Interviewer: How does a nanobody grip a surface where hydrophobic side chains lie among acids and amides, covering the first without leaving the others short of water or partners? Our target is a ricin B lectin domain-containing protein from Aspergillaceae.

Target sequence: MKVSAMLSLLAMHSCQALAQYLEGTYAVASAGTELYLADASGTITFKEGDPQAWFFIEADIDQYAIVNNGTNQYINCGSEEGAICSTSATAQLFLINNISGDIYTFQDPGSELLLHRNSNNQLDLSPPTPTNDESFQLTQI

Starting nanobody: QVQLQESGGGLVQAGGSLRLSCAASGSDLSSALMGWYRQAPGKQREFVAISSGESGLIAGSVKGRFTISRDNAKNTVYLQMNSLEPEDTAVYYCNVLLRFYEYWGQGTQVTVSA

Predicted starting complex, target first:
Amino acid sequence: MKVSAMLSLLAMHSCQALAQYLEGTYAVASAGTELYLADASGTITFKEGDPQAWFFIEADIDQYAIVNNGTNQYINCGSEEGAICSTSATAQLFLINNISGDIYTFQDPGSELLLHRNSNNQLDLSPPTPTNDESFQLTQI
Amino acid sequence: QVQLQESGGGLVQAGGSLRLSCAASGSDLSSALMGWYRQAPGKQREFVAISSGESGLIAGSVKGRFTISRDNAKNTVYLQMNSLEPEDTAVYYCNVLLRFYEYWGQGTQVTVSA
């Protein structure tokens, strides 16, 4: 019993330490795929090939603005279900949650919708579901 | 190569104001994001504010007290800090995000005494 409790506590501290801070520059993939987040002339899509870099700025506790380094514009999706995200001069903040390792979800706090890869490989907002198309792998660059 | 020069730091009493400046040179900065981070002793560096030129994003911890502005003709970003508190004591770093690169100034000390 004591060994189990100590192991659980240790594992919990390790995971929290890795999950809490994303300031920096990342490639962003749809989890389980080789599809990388990309700004395609203002529309945000997922595509194969060399990934684009995205800057993550923590502007409030666990809430991040996400910036394309090539255009220096923010991801902005509005707040409606199914709204297609675009790049904008106006930031939107997303609440991060670490799912496992380097895999995260991103929630619009106002609507509680998650960033999602839709069937056309575009970034949009969708209700939380237990699927990989709402999970993203971040690789620091 | 972008080069950054911060100025305007110093010692100020609580409730006072300071204005930080960061002049940037060496590249076309019209599309850059320019702003400020700060680091207090023993703490992680934290975001303060950043400007696209069209809009500014201010950290929640300083919203309402700090404002950011930018003079594109001079490639200079300004941080106006009002109602300063001892908790604002930190080294303030100019930060520039420009296509593929992130640049940092050497920092300017701000000390707020009770």

Designer: Every structure and outcome here comes from computation rather than measurement. Numbering is sequential along each chain. Initially, the binder's CDR1 and CDR3 meet target Asn72, while CDR2 reaches target Ala89. In the framework, Tyr37 hydrogen-bonds to target Glu23, Phe47 covers target Ile57, Glu58 and Ala59, and Gly60 pairs backbones with that alanine.

Interviewer: What does Leu57Asp+Phe100Tyr do? In CDR2, Leu57 rests on target Ala59 and Ala91; in CDR3, Phe100 grazes target Asn69.

Designer: The modelled interaction gets much weaker, with no reliable pose. A carboxylate probably suits those alanines poorly, though either mutation could contribute.

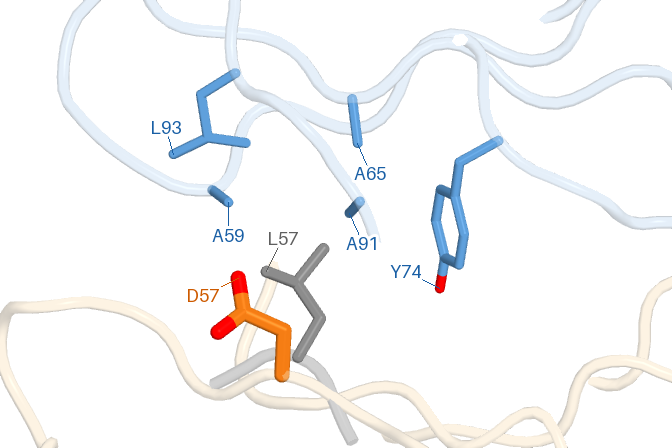
Leu57Asp overlaid on the earlier pose near target Ala59 and Ala91, with the old side chain gray, the new orange and target residues blue. In every panel, a dashed line is a polar contact in that particular model; the text counts only contacts that most of the models share.

Interviewer: And Leu97Thr+Leu98Phe, in CDR3? Leu97 contacts target Phe55 and bonds to target Asn72 through its backbone; Leu98 brushes target Asn69 and Asn72.

Designer: This design weakens the modelled interaction. Thr97 hardly reaches Phe55, and Phe98 finds no lasting contact. Small, polar threonine may cover the ring less well.

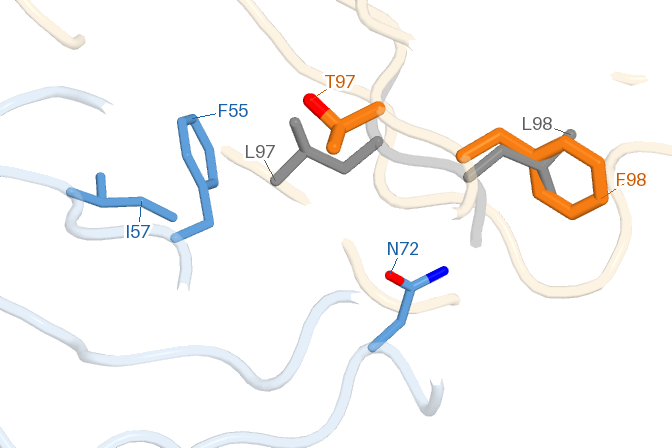
Leu97Thr+Leu98Phe with target Phe55, Ile57 and Asn72.

Interviewer: What about Leu57Phe alone, replacing the leucine against target Ala59 and Ala91?

Designer: The modelled interaction is far weaker, and no dependable pose emerges. Phenylalanine is also hydrophobic, so size or shape seems to matter here.

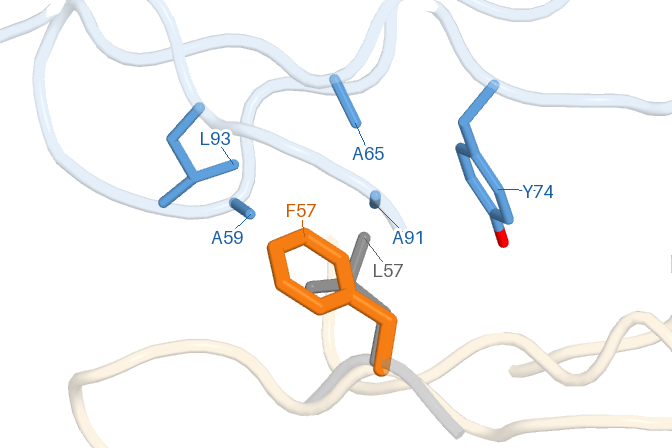
Leu57Phe with target Ala59, Tyr74 and Ala91.

Interviewer: Take Ser52Asn+Phe100Gly. Ser52, in CDR2, only skims target Ala89, as Phe100 does target Asn69.

Designer: The modelled interaction gets stronger, making this the baseline. Asn52 hydrogen-bonds to Ala89's backbone, while Gly100 remains marginal. The amide's longer reach plausibly helps, but removing the ring might too.

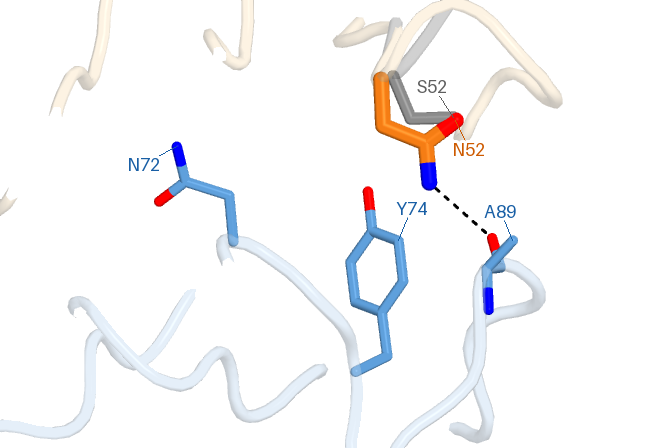
Ser52Asn with target Asn72, Tyr74 and Ala89.

Interviewer: How does Glu54Arg+Ser55Val fare? In CDR2, Glu54 leans on target Ala89, and Ser55 hydrogen-bonds to that residue's backbone.

Designer: It gives a much weaker modelled interaction. The binder sits differently, with Arg54 forming salt bridges to target Glu23 and Glu58, and Val55 against target Glu23, Phe55 and Ile57. Reversing the charge and removing the hydroxyl probably undo the original anchoring.

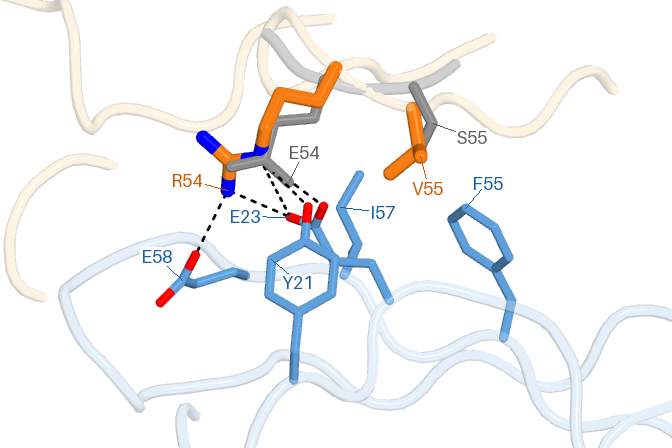
Glu54Arg+Ser55Val near target Glu23, Phe55 and Glu58, with the old binder overlaid on the new pose.

Interviewer: And Ser31Asn+Leu98Asn? In CDR1, Ser31's backbone bonds to target Asn72, which Leu98 just brushes.

Designer: The modelled interaction is about the same, so the baseline stands. Asn31 keeps the bond, which needs no particular side chain, and Asn98 has no consistent partner.

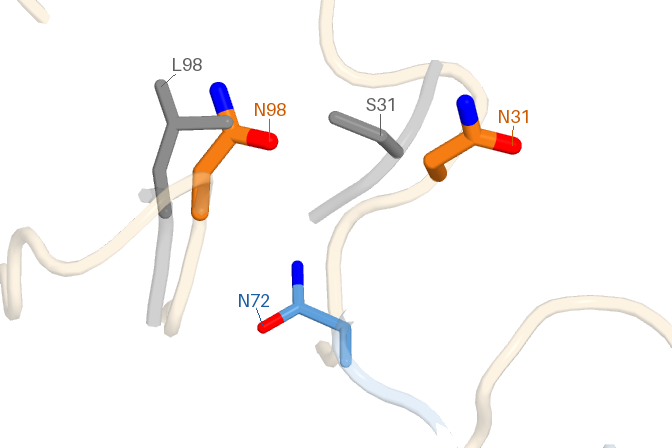
Ser31Asn+Leu98Asn with target Asn72.

Interviewer: Consider Ser55Val+Leu57Tyr. The serine bonds to target Ala89; the leucine covers target Ala59 and Ala91.

Designer: The modelled interaction weakens sharply, leaving no trustworthy pose. Valine lacks the bonding hydroxyl and tyrosine may be too bulky, but their effects are inseparable here.

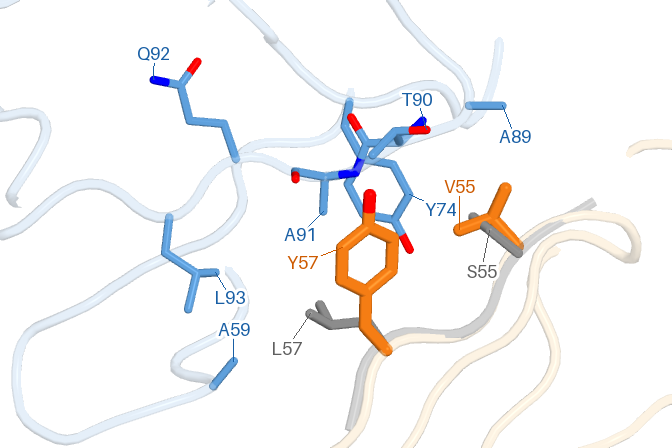
Ser55Val+Leu57Tyr overlaid on the earlier pose near target Ala59, Ala89 and Ala91.

Interviewer: What of Leu98Asn+Arg99Asn? Both original CDR3 residues lightly touch target Asn72, and Arg99 also grazes target Asn69.

Designer: Little changes in the modelled interaction, and neither mutation is kept. Asn98 makes no stable contact and Asn99 skims Asn69, suggesting both are peripheral in this design.

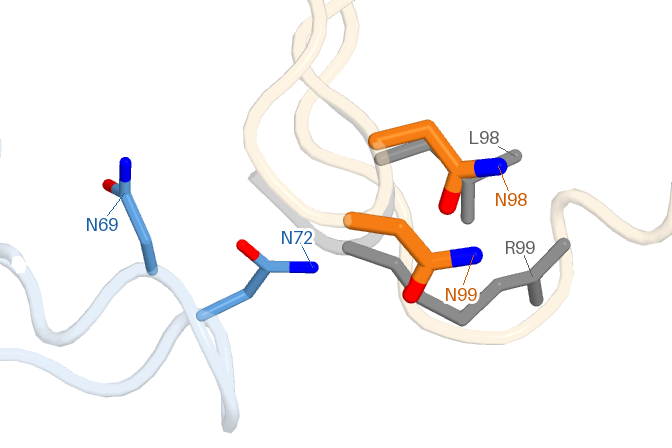
Leu98Asn+Arg99Asn with target Asn69 and Asn72.

Interviewer: And Gly56Ala+Arg99Asn? Gly56, in CDR2, has no regular target contact, while Arg99 brushes target Asn69 and Asn72.

Designer: The pair strengthens the modelled interaction and joins the baseline. Contacts at both positions are essentially unchanged, so they don't explain the gain.

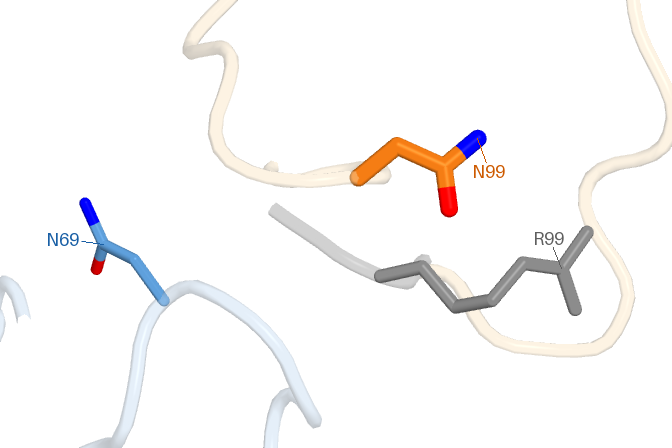
Arg99Asn with target Asn69.

Interviewer: What happens with Leu33Asp+Ile58Trp? Leu33, in CDR1, lies against target Val67 and Asn72; Ile58, in CDR2, grazes target Ala59.

Designer: A far weaker modelled interaction results. Asp33 keeps Asn72 but loses Val67, while Trp58 still only grazes Ala59. Partly burying a charge is a likely cost, though tryptophan may contribute.

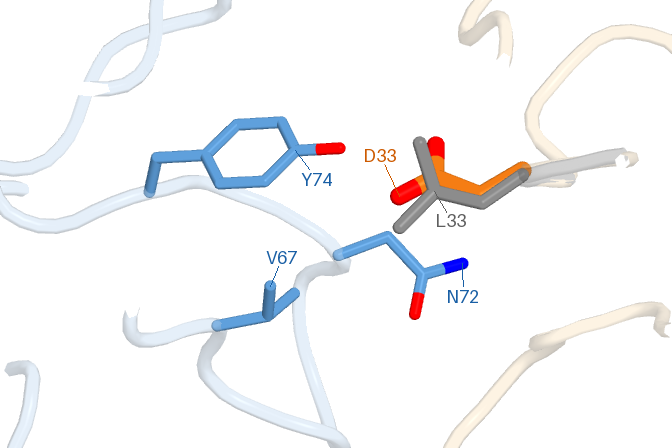
Leu33Asp with target Val67, Asn72 and Tyr74.

Interviewer: How about Ser31Asn+Leu98Asn on this baseline? Ser31 has its backbone bond to target Asn72, and Leu98 its glancing contact there.

Designer: The modelled interaction holds roughly level, and the baseline stays. Both contacts persist, so these side chains appear to matter little.

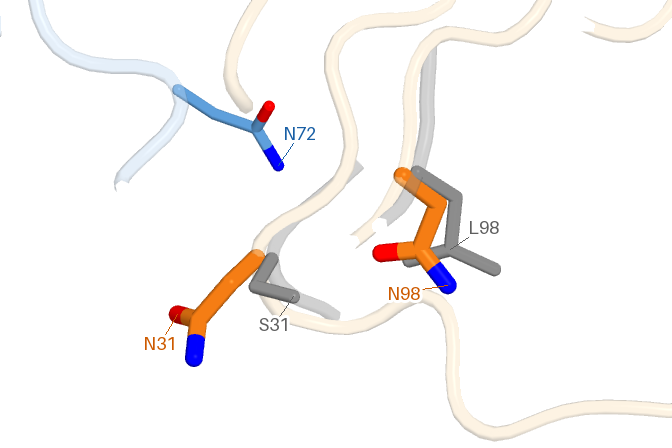
Ser31Asn+Leu98Asn beside target Asn72.

Interviewer: And Leu33Ile, where leucine meets target Val67 and Asn72?

Designer: The modelled interaction gets much weaker. Ile33 retains Asn72 but loses Val67. Binder Ile50 gains contact with target Tyr74, but binder Leu97 loses its bond to Asn72, and binder Glu102 leaves target Phe55. Branching nearer the backbone apparently disturbs the fit well beyond this position.

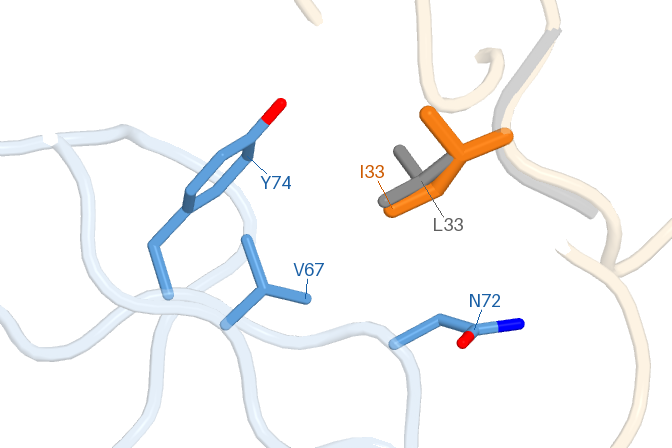
Leu33Ile with target Val67, Asn72 and Tyr74.

Interviewer: What does Glu102Gln do? That CDR3 glutamate sits against target Phe55.

Designer: It makes the modelled interaction stronger and enters the baseline. Gln102 stays on Phe55, where a neutral amide is probably easier to shield from water than a charge. Binder Asn99 gains backbone and side-chain hydrogen bonds to target Asn72, while binder Ser31 and Leu97 lose their backbone bonds there. Binder Leu33 also leaves target Val67, so that contact seems dispensable.

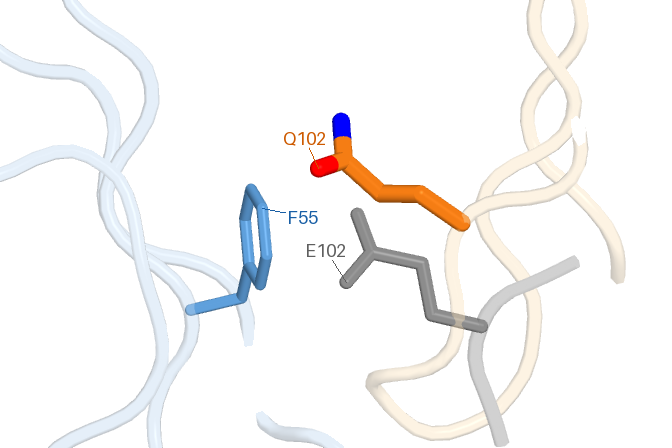
Glu102Gln with target Phe55.

Interviewer: Take Leu33Tyr+Leu57Tyr. Leu33 now rests on target Asn72 and Tyr74, and Leu57 on target Ala59 and Ala91.

Designer: The modelled interaction becomes far weaker, and the binder cannot be placed reliably. The rings may crowd either or both sites.

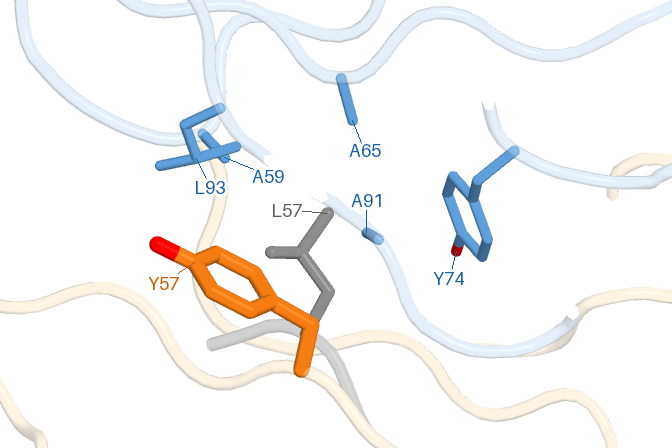
Leu57Tyr with target Ala59, Tyr74 and Ala91.

Interviewer: And Leu97Ile, changing the leucine on target Phe55?

Designer: That weakens the modelled interaction. Ile97 still meets Phe55, and both it and binder Ser31 make backbone bonds to target Asn72. However, binder Asn99 loses its bonds there, and binder Leu33 loses target Tyr74. As with threonine, early branching may suit this position poorly.

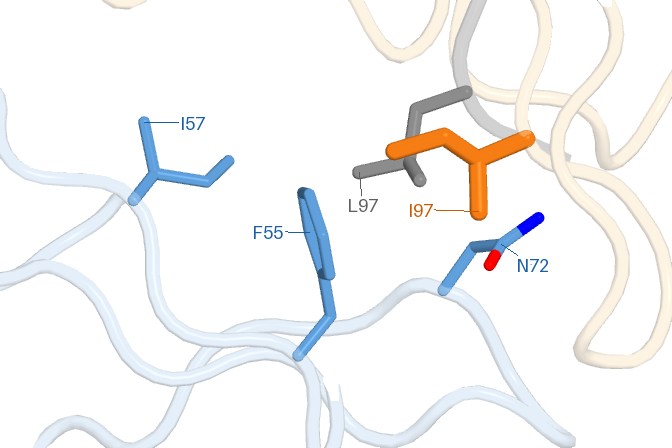
Leu97Ile with target Phe55, Ile57 and Asn72.

Interviewer: What about Leu33Asp+Asn52Thr? Leu33 contacts target Asn72 and Tyr74, and Asn52 bonds to target Ala89's backbone.

Designer: The modelled interaction is greatly weakened. Asp33 hydrogen-bonds to Tyr74, Thr52 lies against it, and binder Ser31 regains its Asn72 bond. But binder positions 52, 54 and 55 lose their hold on Ala89, and Leu57 leaves target Ala91. The new contacts seemingly cannot offset loosening CDR2.

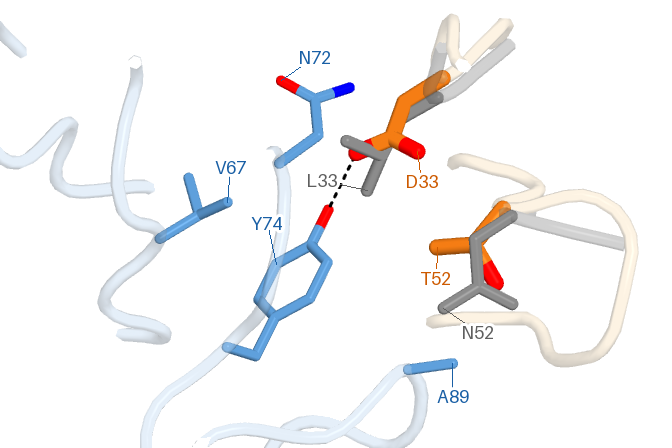
Leu33Asp+Asn52Thr with target Asn72, Tyr74 and Ala89.

Interviewer: And Ile50Leu+Ile58Leu? These CDR2 isoleucines graze target Tyr74 and Ala59, respectively.

Designer: The modelled interaction is essentially unchanged, so neither is carried forward. Leu50 skims target Ile57 and Tyr74, and Leu58 skims Ala59. Binder Leu33 trades target Asn72 for Val67, and binder Leu57 gains Tyr74. These shifts may simply balance.

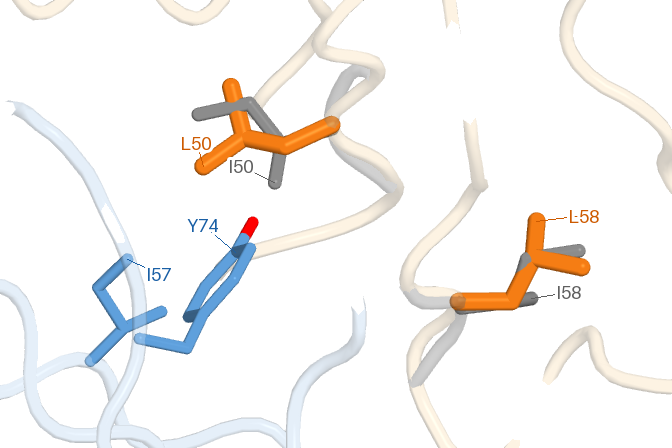
Ile50Leu+Ile58Leu with target Ile57 and Tyr74.

Interviewer: Which design is best overall?

Designer: The one carrying Ser52Asn+Gly56Ala+Arg99Asn+Phe100Gly+Glu102Gln, whose modelled interaction is far stronger than the starting nanobody's, with a confidently predicted interface.

Its sequence: QVQLQESGGGLVQAGGSLRLSCAASGSDLSSALMGWYRQAPGKQREFVAISNGESALIAGSVKGRFTISRDNAKNTVYLQMNSLEPEDTAVYYCNVLLNGYQYWGQGTQVTVSA

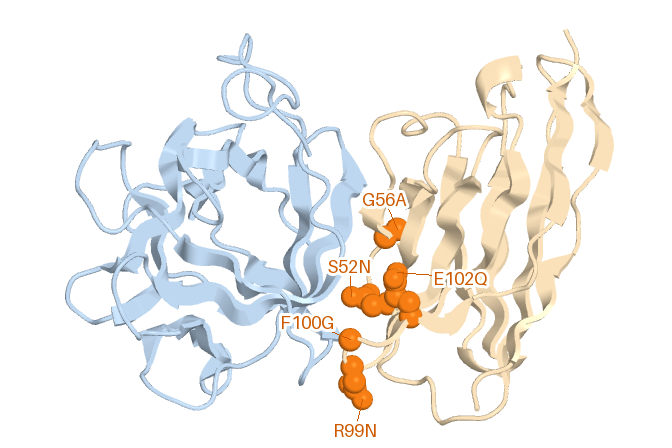
The whole final complex, target pale blue and binder pale orange, with side chains that differ from the start as orange spheres.

Interviewer: So what does this target want from a binder?

Designer: The predictions favor leucine at binder positions 33, 57 and 97, lying respectively against target Asn72 and Tyr74, Ala59 and Ala91, and Phe55. Around these they favor neutral polar side chains: Asn52 and Ser55 bonding to target Ala89's backbone, Asn99 bonding to target Asn72, and Gln102 on target Phe55. Among the retained mutations, only Glu102Gln shows its benefit in isolation. Binder Glu54 and the framework's Tyr37, Phe47 and Gly60 complete the interface, while positions 31, 50, 58 and 98 tolerate some change.

The predictions argue against designs with aspartate or aromatic rings at 33 or 57, early branching at 33 or 97, or mutations that pull CDR2 off target Ala89. At those leucine sites, shape appears to count alongside hydrophobicity.